The target is the cupin domain-containing protein QdtA, a bacterial sugar 3,4-ketoisomerase.

Target sequence: MTKQFARVVLKTFTNRGFNLTPVELQDQVPFAVRRIYYLDNLTPGTKTGEHCHFVEEEFFIQAKGSSVAVIDRGQGKEEIPLQGPSEAIYVPNYVWHGFKDASPDCLIIALSSTNYSPDRGDYQENYDEYLKARDENFKPVRLV

Starting binder: SWRETAFLMHAGNYLKAVRDGEAGPEEERAALRAMRRLRRGFDPDDVAYLRRMARKLVKVSGLTPAQAERFSRLVEAVLR

Every structure and every effect on binding below was predicted by computer, and none was measured.

Round 1 tested p.Arg19Tyr in the binder's first helix, where the arginine formed a salt bridge with the target's Glu57. Predicted affinity decreased. The tyrosine only grazed the target's Ala32, so the likely cost was a charge pair lost with little in return.

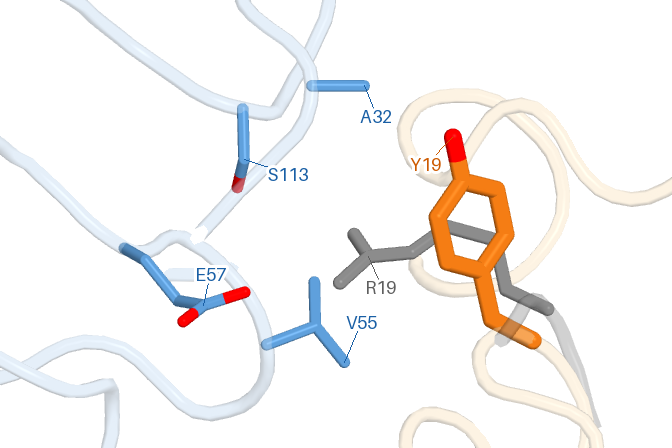
Binder edit p.Arg19Tyr near target Ala32 and Glu57, with the old side chain gray, the new one orange and target residues blue. Each close-up shows one of several predicted models, with close polar atoms joined by dashes; some don't hold up in repeat predictions, and the text doesn't count them.

Round 2 combined p.His10Asn in the first helix with p.Lys56Arg and p.Val60Ile in the third. On the target, the histidine had touched Asn137, the lysine Asp119 and Gly121, and the valine Thr114, Asn115 and Ser117. The set was predicted to be neutral and was not kept. Arg56 gained a salt bridge to the target's Asp119 while Asn10 barely reached its partner, so gains and losses may have cancelled.

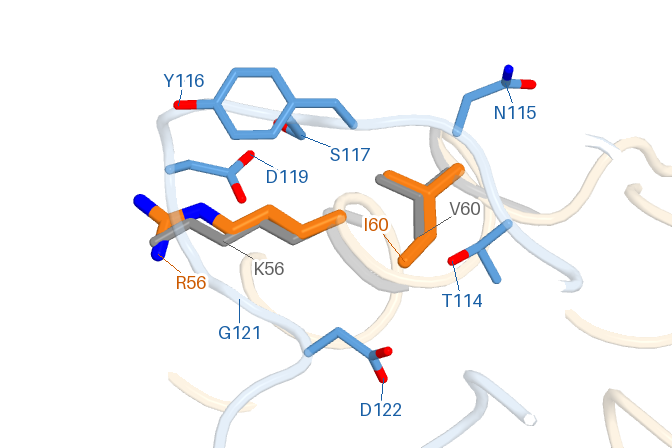
Binder edits p.Val60Ile and p.Lys56Arg near target Thr114, Asn115 and Asp119.

In round 3 came p.Leu8Ala, p.Met53Lys and p.Lys56Tyr. The first-helix leucine had rested on the target's Phe54, the third-helix methionine on Gly121, and the lysine on Asp119 and Gly121. This variant underperformed in silico. Lys53 hydrogen-bonded to the target's Gly121 backbone, but Tyr56 kept only Asp119. Removing a positive charge beside that aspartate may have hurt, as may shrinking the leucine.

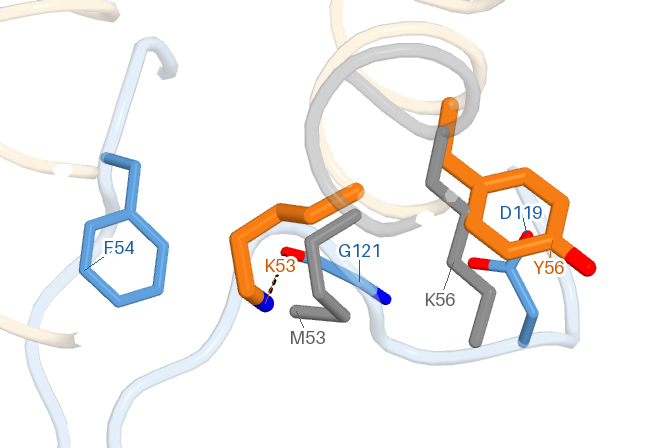
Binder edits p.Lys56Tyr and p.Met53Lys near target Phe54, Asp119 and Gly121.

Round 4 made p.Leu15Tyr, p.Leu57Tyr and p.Val60Ile. Both leucines had touched the target's Val55, the second also Phe54 and Asp122, while the valine lay against Thr114, Asn115 and Ser117. The edits were predicted to destabilize the complex severely. Both tyrosines still reached the target's Val55, but Ile60 lacked the valine's backbone hydrogen bond to Asn115. Two bulky, hydroxyl-bearing rings may have pushed the binder out of position.

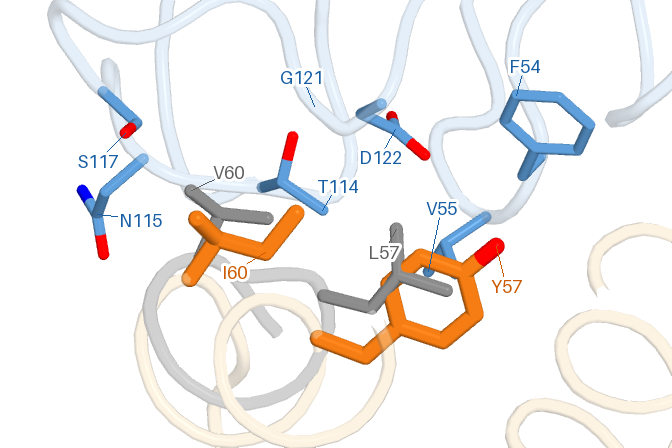
Binder edits p.Val60Ile and p.Leu57Tyr near target Phe54, Val55 and Asn115.

Round 5 paired p.Leu8Phe, at the contact with the target's Phe54, with p.Glu22Phe, at a loop residue that skimmed the target's Met1. Predicted affinity fell sharply. Phe8 still met that ring, Phe22 found no steady partner, and the binder's Leu57 lost the target's Val55. Crowding is possible, though neither edit was isolated.

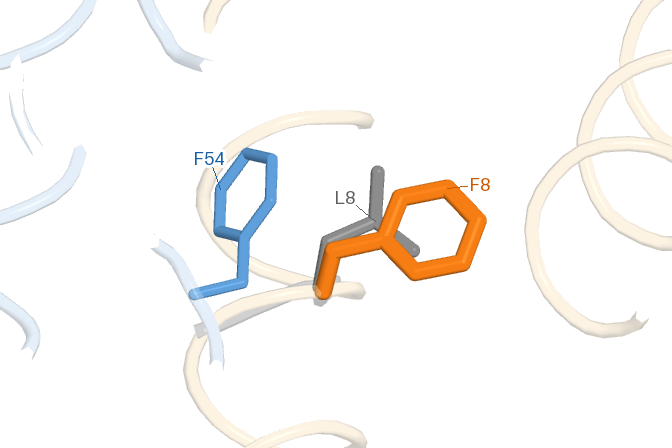
Binder edit p.Leu8Phe beside target Phe54.

Round 6 tested p.Lys56Phe alone, replacing the lysine that lay on the target's Asp119 and Gly121. It was predicted to be strongly deleterious. The ring additionally touched the target's Ser117 and Asp122, yet the binder's Met9 lost Phe54 and Tyr130. This acidic loop probably prefers a positive charge to extra hydrophobic bulk.

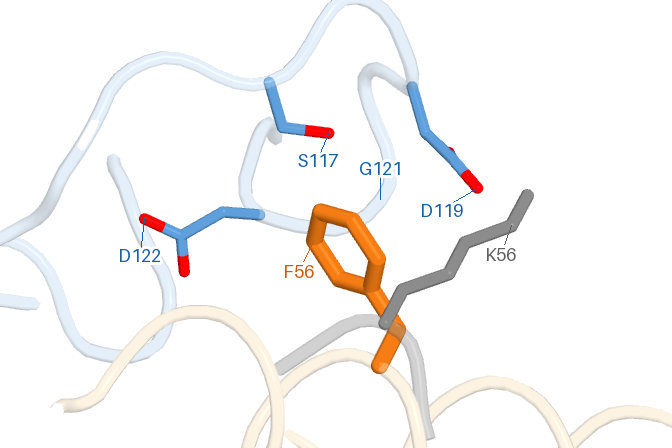
Binder edit p.Lys56Phe near target Ser117, Asp119, Gly121 and Asp122.

Round 7 brought p.Lys16Ala, p.Arg19Glu and p.Lys56Gln. The first-helix Lys16 had touched the target's Glu57 and Asn93, Arg19 had paired with that glutamate, and Lys56 had met Asp119 and Gly121. The trio underperformed in silico. Ala16 made no steady contact, Glu19 bridged to the target's Arg34, and Gln56 hydrogen-bonded to the Gly121 backbone. These new bonds apparently could not offset the positive charges removed near acidic target residues.

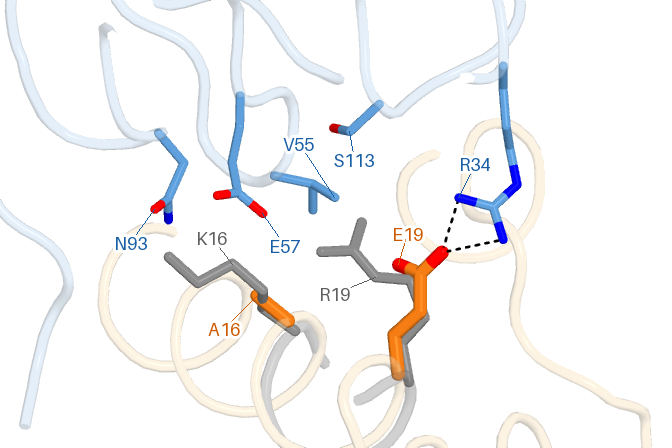
Binder edits p.Lys16Ala and p.Arg19Glu near target Arg34, Glu57 and Asn93.

For round 8, p.Met53Lys and p.Lys56Arg altered two residues touching the target's Gly121, the lysine also Asp119. Predicted affinity was about unchanged, and the starting binder remained the best design so far. Lys53 again bonded to the glycine's backbone, and Arg56 kept the old contacts, suggesting that either basic residue serves at 56.

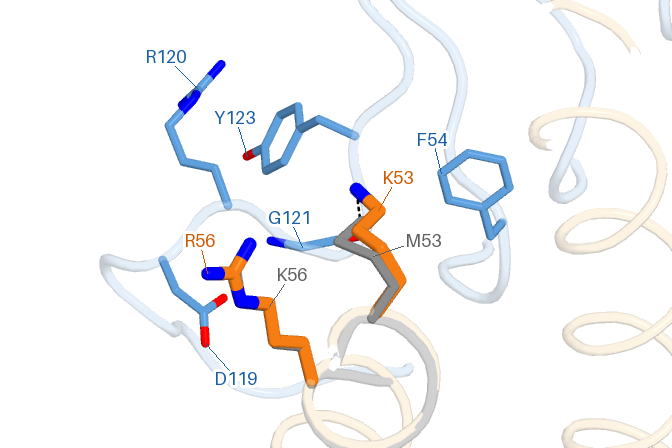
Binder edits p.Lys56Arg and p.Met53Lys near target Asp119 and Gly121.

Round 9 changed the first helix with p.Ala6Thr, p.Leu8Phe and p.Leu15Val, at residues touching the target's Ala133, Phe54 and Val55, respectively. The combination was predicted to be deleterious. Phe8 and Val15 kept their partners, but Thr6 only brushed the target's helix, and the binder's Trp2 and Thr5 lost some packing. The helix may have shifted, though the contacts single out no edit.

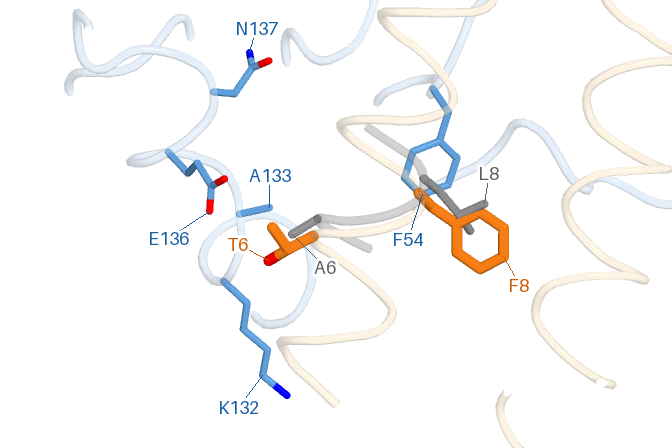
Binder edits p.Ala6Thr and p.Leu8Phe near target Phe54, Ala133 and Glu136.

Round 10 joined p.Ala6Ile, p.Met53Lys and p.Val60Ile. The old residues had touched the target's Ala133, Gly121 and the loop around Asn115, respectively. The variant outperformed in silico and became the best design so far. On the target, Ile6 spread across Ala133, Glu136 and Asn137, Lys53 bonded to the Gly121 backbone, and Ile60 added Asp122 while keeping the backbone bond to Asn115. The latter two edits had appeared in neutral rounds, which points toward fuller packing by Ile6 without proving it.

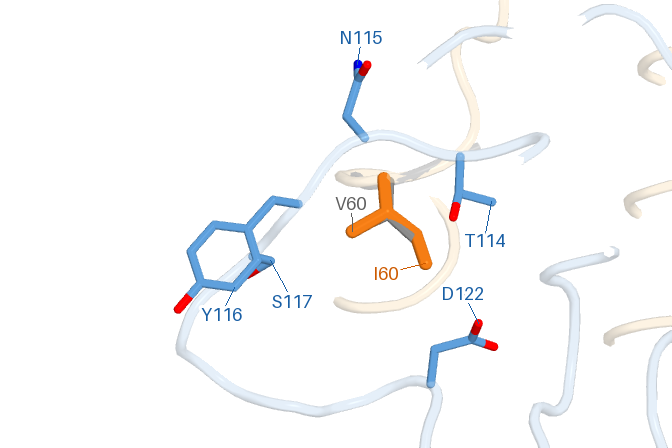
Binder edit p.Val60Ile near target Thr114, Asn115, Ser117 and Asp122.

On that new background, round 11 made p.Met9Val, p.Gly12Arg and p.Lys16Asn in the first helix. The methionine had packed against the target's Tyr94 and Asn137, the glycine had lain just at the reach of Phe54 and Val55, and the lysine had bonded to Glu57 and Asn93. Predicted affinity dropped steeply. No reliable binding arrangement emerged, so contacts cannot explain it, but an arginine might not fit where a glycine faced the target.

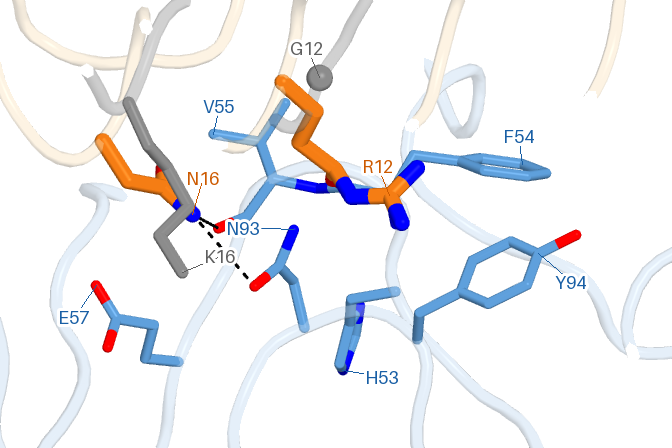
Binder edits p.Gly12Arg and p.Lys16Asn near target Phe54, Val55, Glu57 and Asn93.

Round 12 tried p.Lys16Arg, p.Lys56Ser and p.Ile60Asn, at residues touching the target's Glu57 and Asn93, Asp119 and Gly121, and the loop around Asn115, respectively. The set was predicted to be highly destabilizing. Arg16 lacked the salt bridge to Glu57 and sat near the target's like-charged Lys3. Ser56 hydrogen-bonded to Asp119, but the binder's Lys59 lost its bridge there, and Asn60 let go of Thr114 and Asp122. Weaker charge pairing and thinner packing probably both contributed.

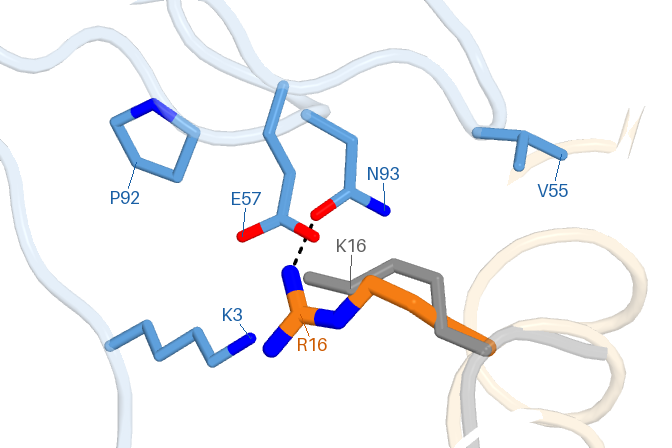
Binder edit p.Lys16Arg near target Lys3, Glu57 and Asn93.

In round 13, p.Leu57Phe replaced the third-helix leucine that touched the target's Phe54, Val55 and Asp122. It was predicted to be neutral and was set aside. The ring kept the two hydrophobic partners and lost the aspartate, so this patch seems to accept either side chain.

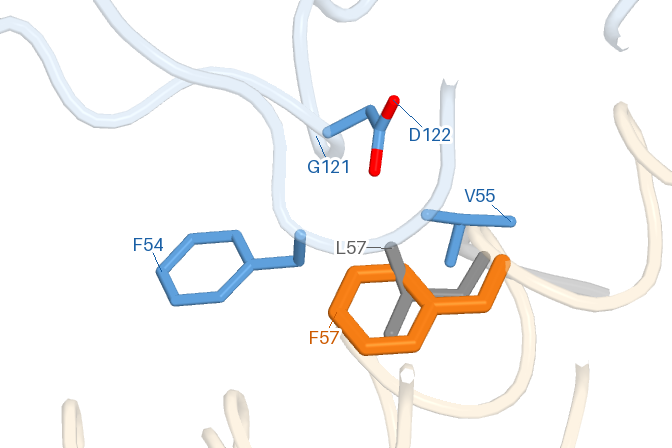
Binder edit p.Leu57Phe near target Phe54, Val55 and Asp122.

Round 14 combined p.Met9Ser, p.Lys53Pro and p.Ile60Leu. These residues had engaged the target's Tyr94 and Asn137, the Gly121 backbone, and the loop around Asn115, respectively. The variant badly underperformed in silico. Its placement was too uncertain to yield contacts. Proline could have distorted the third helix, and this was again a design with the methionine shortened.

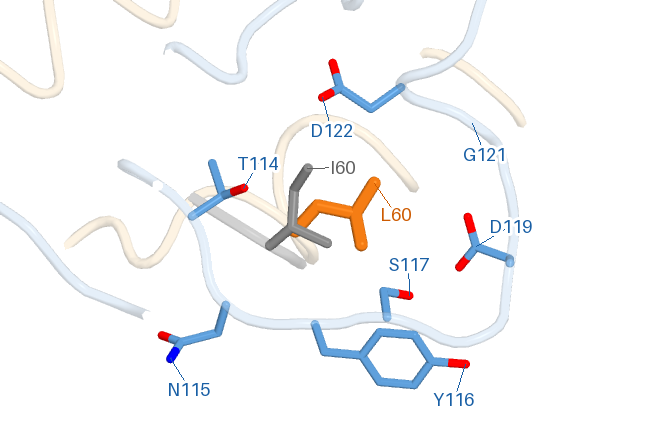
Binder edit p.Ile60Leu near target Thr114, Asn115, Ser117 and Asp122.

Round 15 tested p.Trp2Arg at the start of the first helix, where the tryptophan lay on the target's Lys132, Ala133 and Glu136. Predicted affinity held about level, and the edit was not kept. The arginine touched only Lys132, suggesting that the ring's broader packing was dispensable.

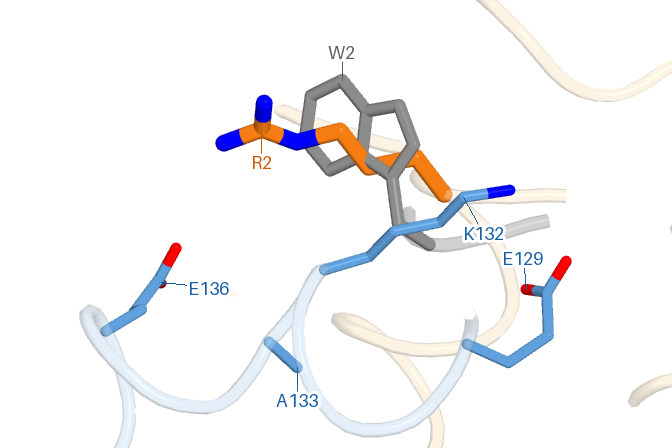
Binder edit p.Trp2Arg near target Lys132, Ala133 and Glu136.

Round 16 made the single edit p.Lys16Val, removing a salt bridge to the target's Glu57 and a hydrogen bond to Asn93. Predicted affinity increased, making this the best design so far. The valine packed against the target's Val55. A compact hydrophobic contact may be worth more here than polar bonds that must compete with water. The earlier alanine had made no steady contact, perhaps being too short.

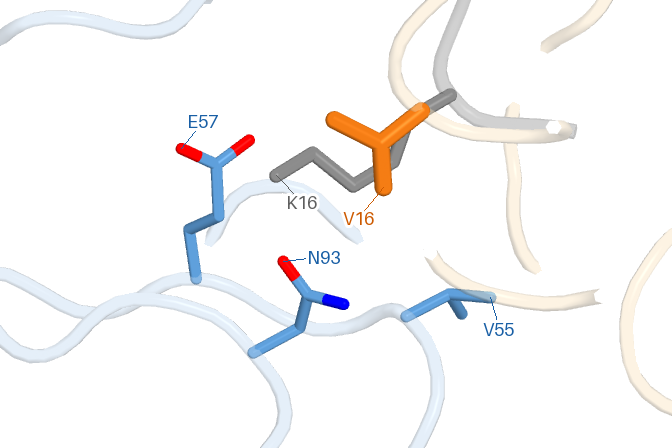
Binder edit p.Lys16Val near target Val55, Glu57 and Asn93.

Round 17 added p.Asn13Val, p.Lys59Ser and p.Gly62Glu. The first-helix asparagine had hydrogen-bonded to the target's Asn93 and Asn137, the third-helix lysine had paired with Asp119, and the loop glycine had grazed Arg34. The edits were predicted to destabilize the complex greatly. Val13 packed on the target's Thr2 and Phe138, Ser59 had no steady partner, and Glu62 bridged to Arg34. The lost polar bonds seemingly outweighed these gains.

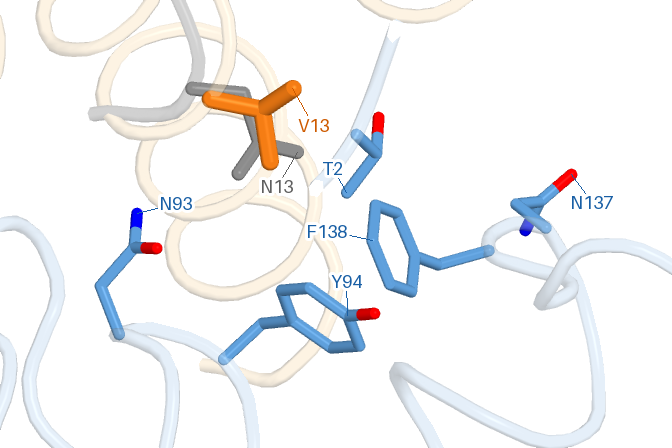
Binder edit p.Asn13Val near target Thr2, Asn93, Asn137 and Phe138.

Round 18 paired p.Ala30Arg, at a second-helix residue with no steady target contact, with p.Leu57Phe, at the leucine on the target's Phe54, Val55 and Asp122. The pair was predicted to be beneficial and gave the best design so far. Arg30 reached the target's Val141, and Phe57 covered Phe54 and Val55. Since the phenylalanine alone had been neutral on an earlier background, the arginine's reach may explain the gain, although it was never tested separately.

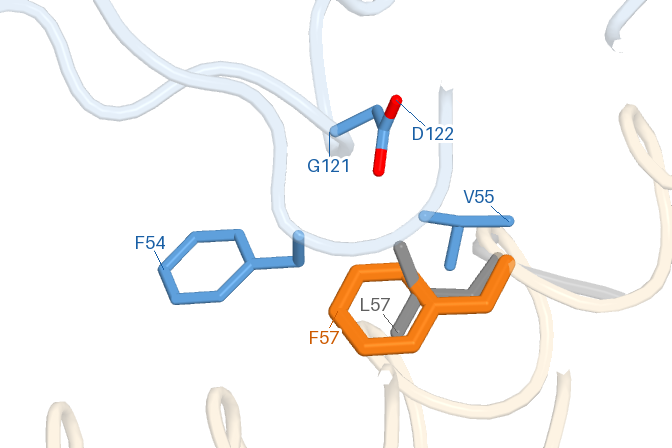
Binder edit p.Leu57Phe near target Phe54, Val55, Gly121 and Asp122.

Round 19 made p.Trp2Asp and p.Asn13Val. The tryptophan had rested on the target's Lys132, and the asparagine had bonded to Asn93 and Asn137. Predicted affinity decreased sharply. Asp2 bridged to Lys132 but sat near the target's like-charged Glu129, and Val13 made only glancing contacts. Both designs carrying Val13 fared poorly, suggesting that the asparagine's hydrogen bonds matter.

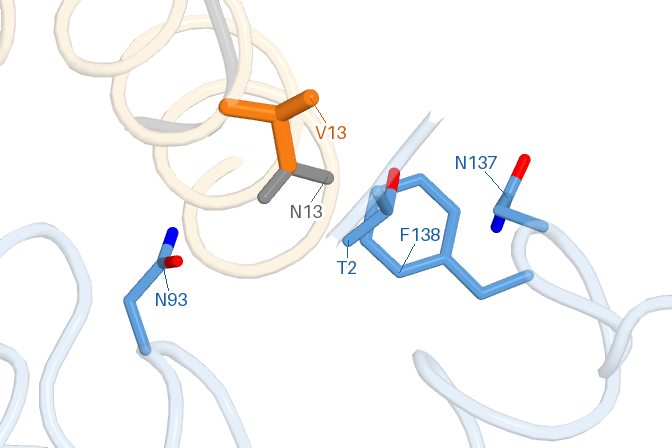
Binder edit p.Asn13Val near target Asn93, Asn137 and Phe138.

The overall best was the round 18 design, carrying p.Ala6Ile, p.Lys16Val, p.Ala30Arg, p.Met53Lys, p.Leu57Phe and p.Val60Ile. It far outperformed the starting binder in silico, with a confidently predicted interface.

Final binder: SWRETIFLMHAGNYLVAVRDGEAGPEEERRALRAMRRLRRGFDPDDVAYLRRKARKFVKISGLTPAQAERFSRLVEAVLR

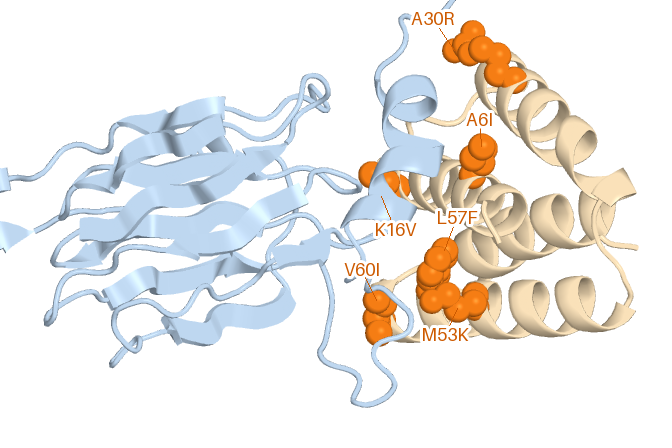
The final complex, with the target pale blue, the binder pale orange and side chains that differ from the start as orange spheres.

The predictions favor a hydrophobic cover over the target's Phe54 and Val55, supplied by the binder's Leu8, Leu15, Val16 and a leucine or phenylalanine at 57. They also favor the binder's Ile6 and Met9 against the target helix around Ala133, and Ile60 on Thr114 and Asp122, with its backbone bonded to Asn115. Around this packing, the preferred binder residues are polar: Asn13 for the target's Asn93 and Asn137, Arg19 for Glu57, Lys53 for the Gly121 backbone, lysine or arginine at 56 beside Asp119, and possibly Arg30 reaching Val141.

The clearest things to avoid, from single edits, are aromatic rings in place of the binder's positive charges at 19 and 56. Combined edits also caution, less firmly, against shortening Met9, enlarging Gly12, replacing Asn13 with valine, putting phenylalanine at 8 or tyrosines at 15 and 57, and placing proline in the third helix.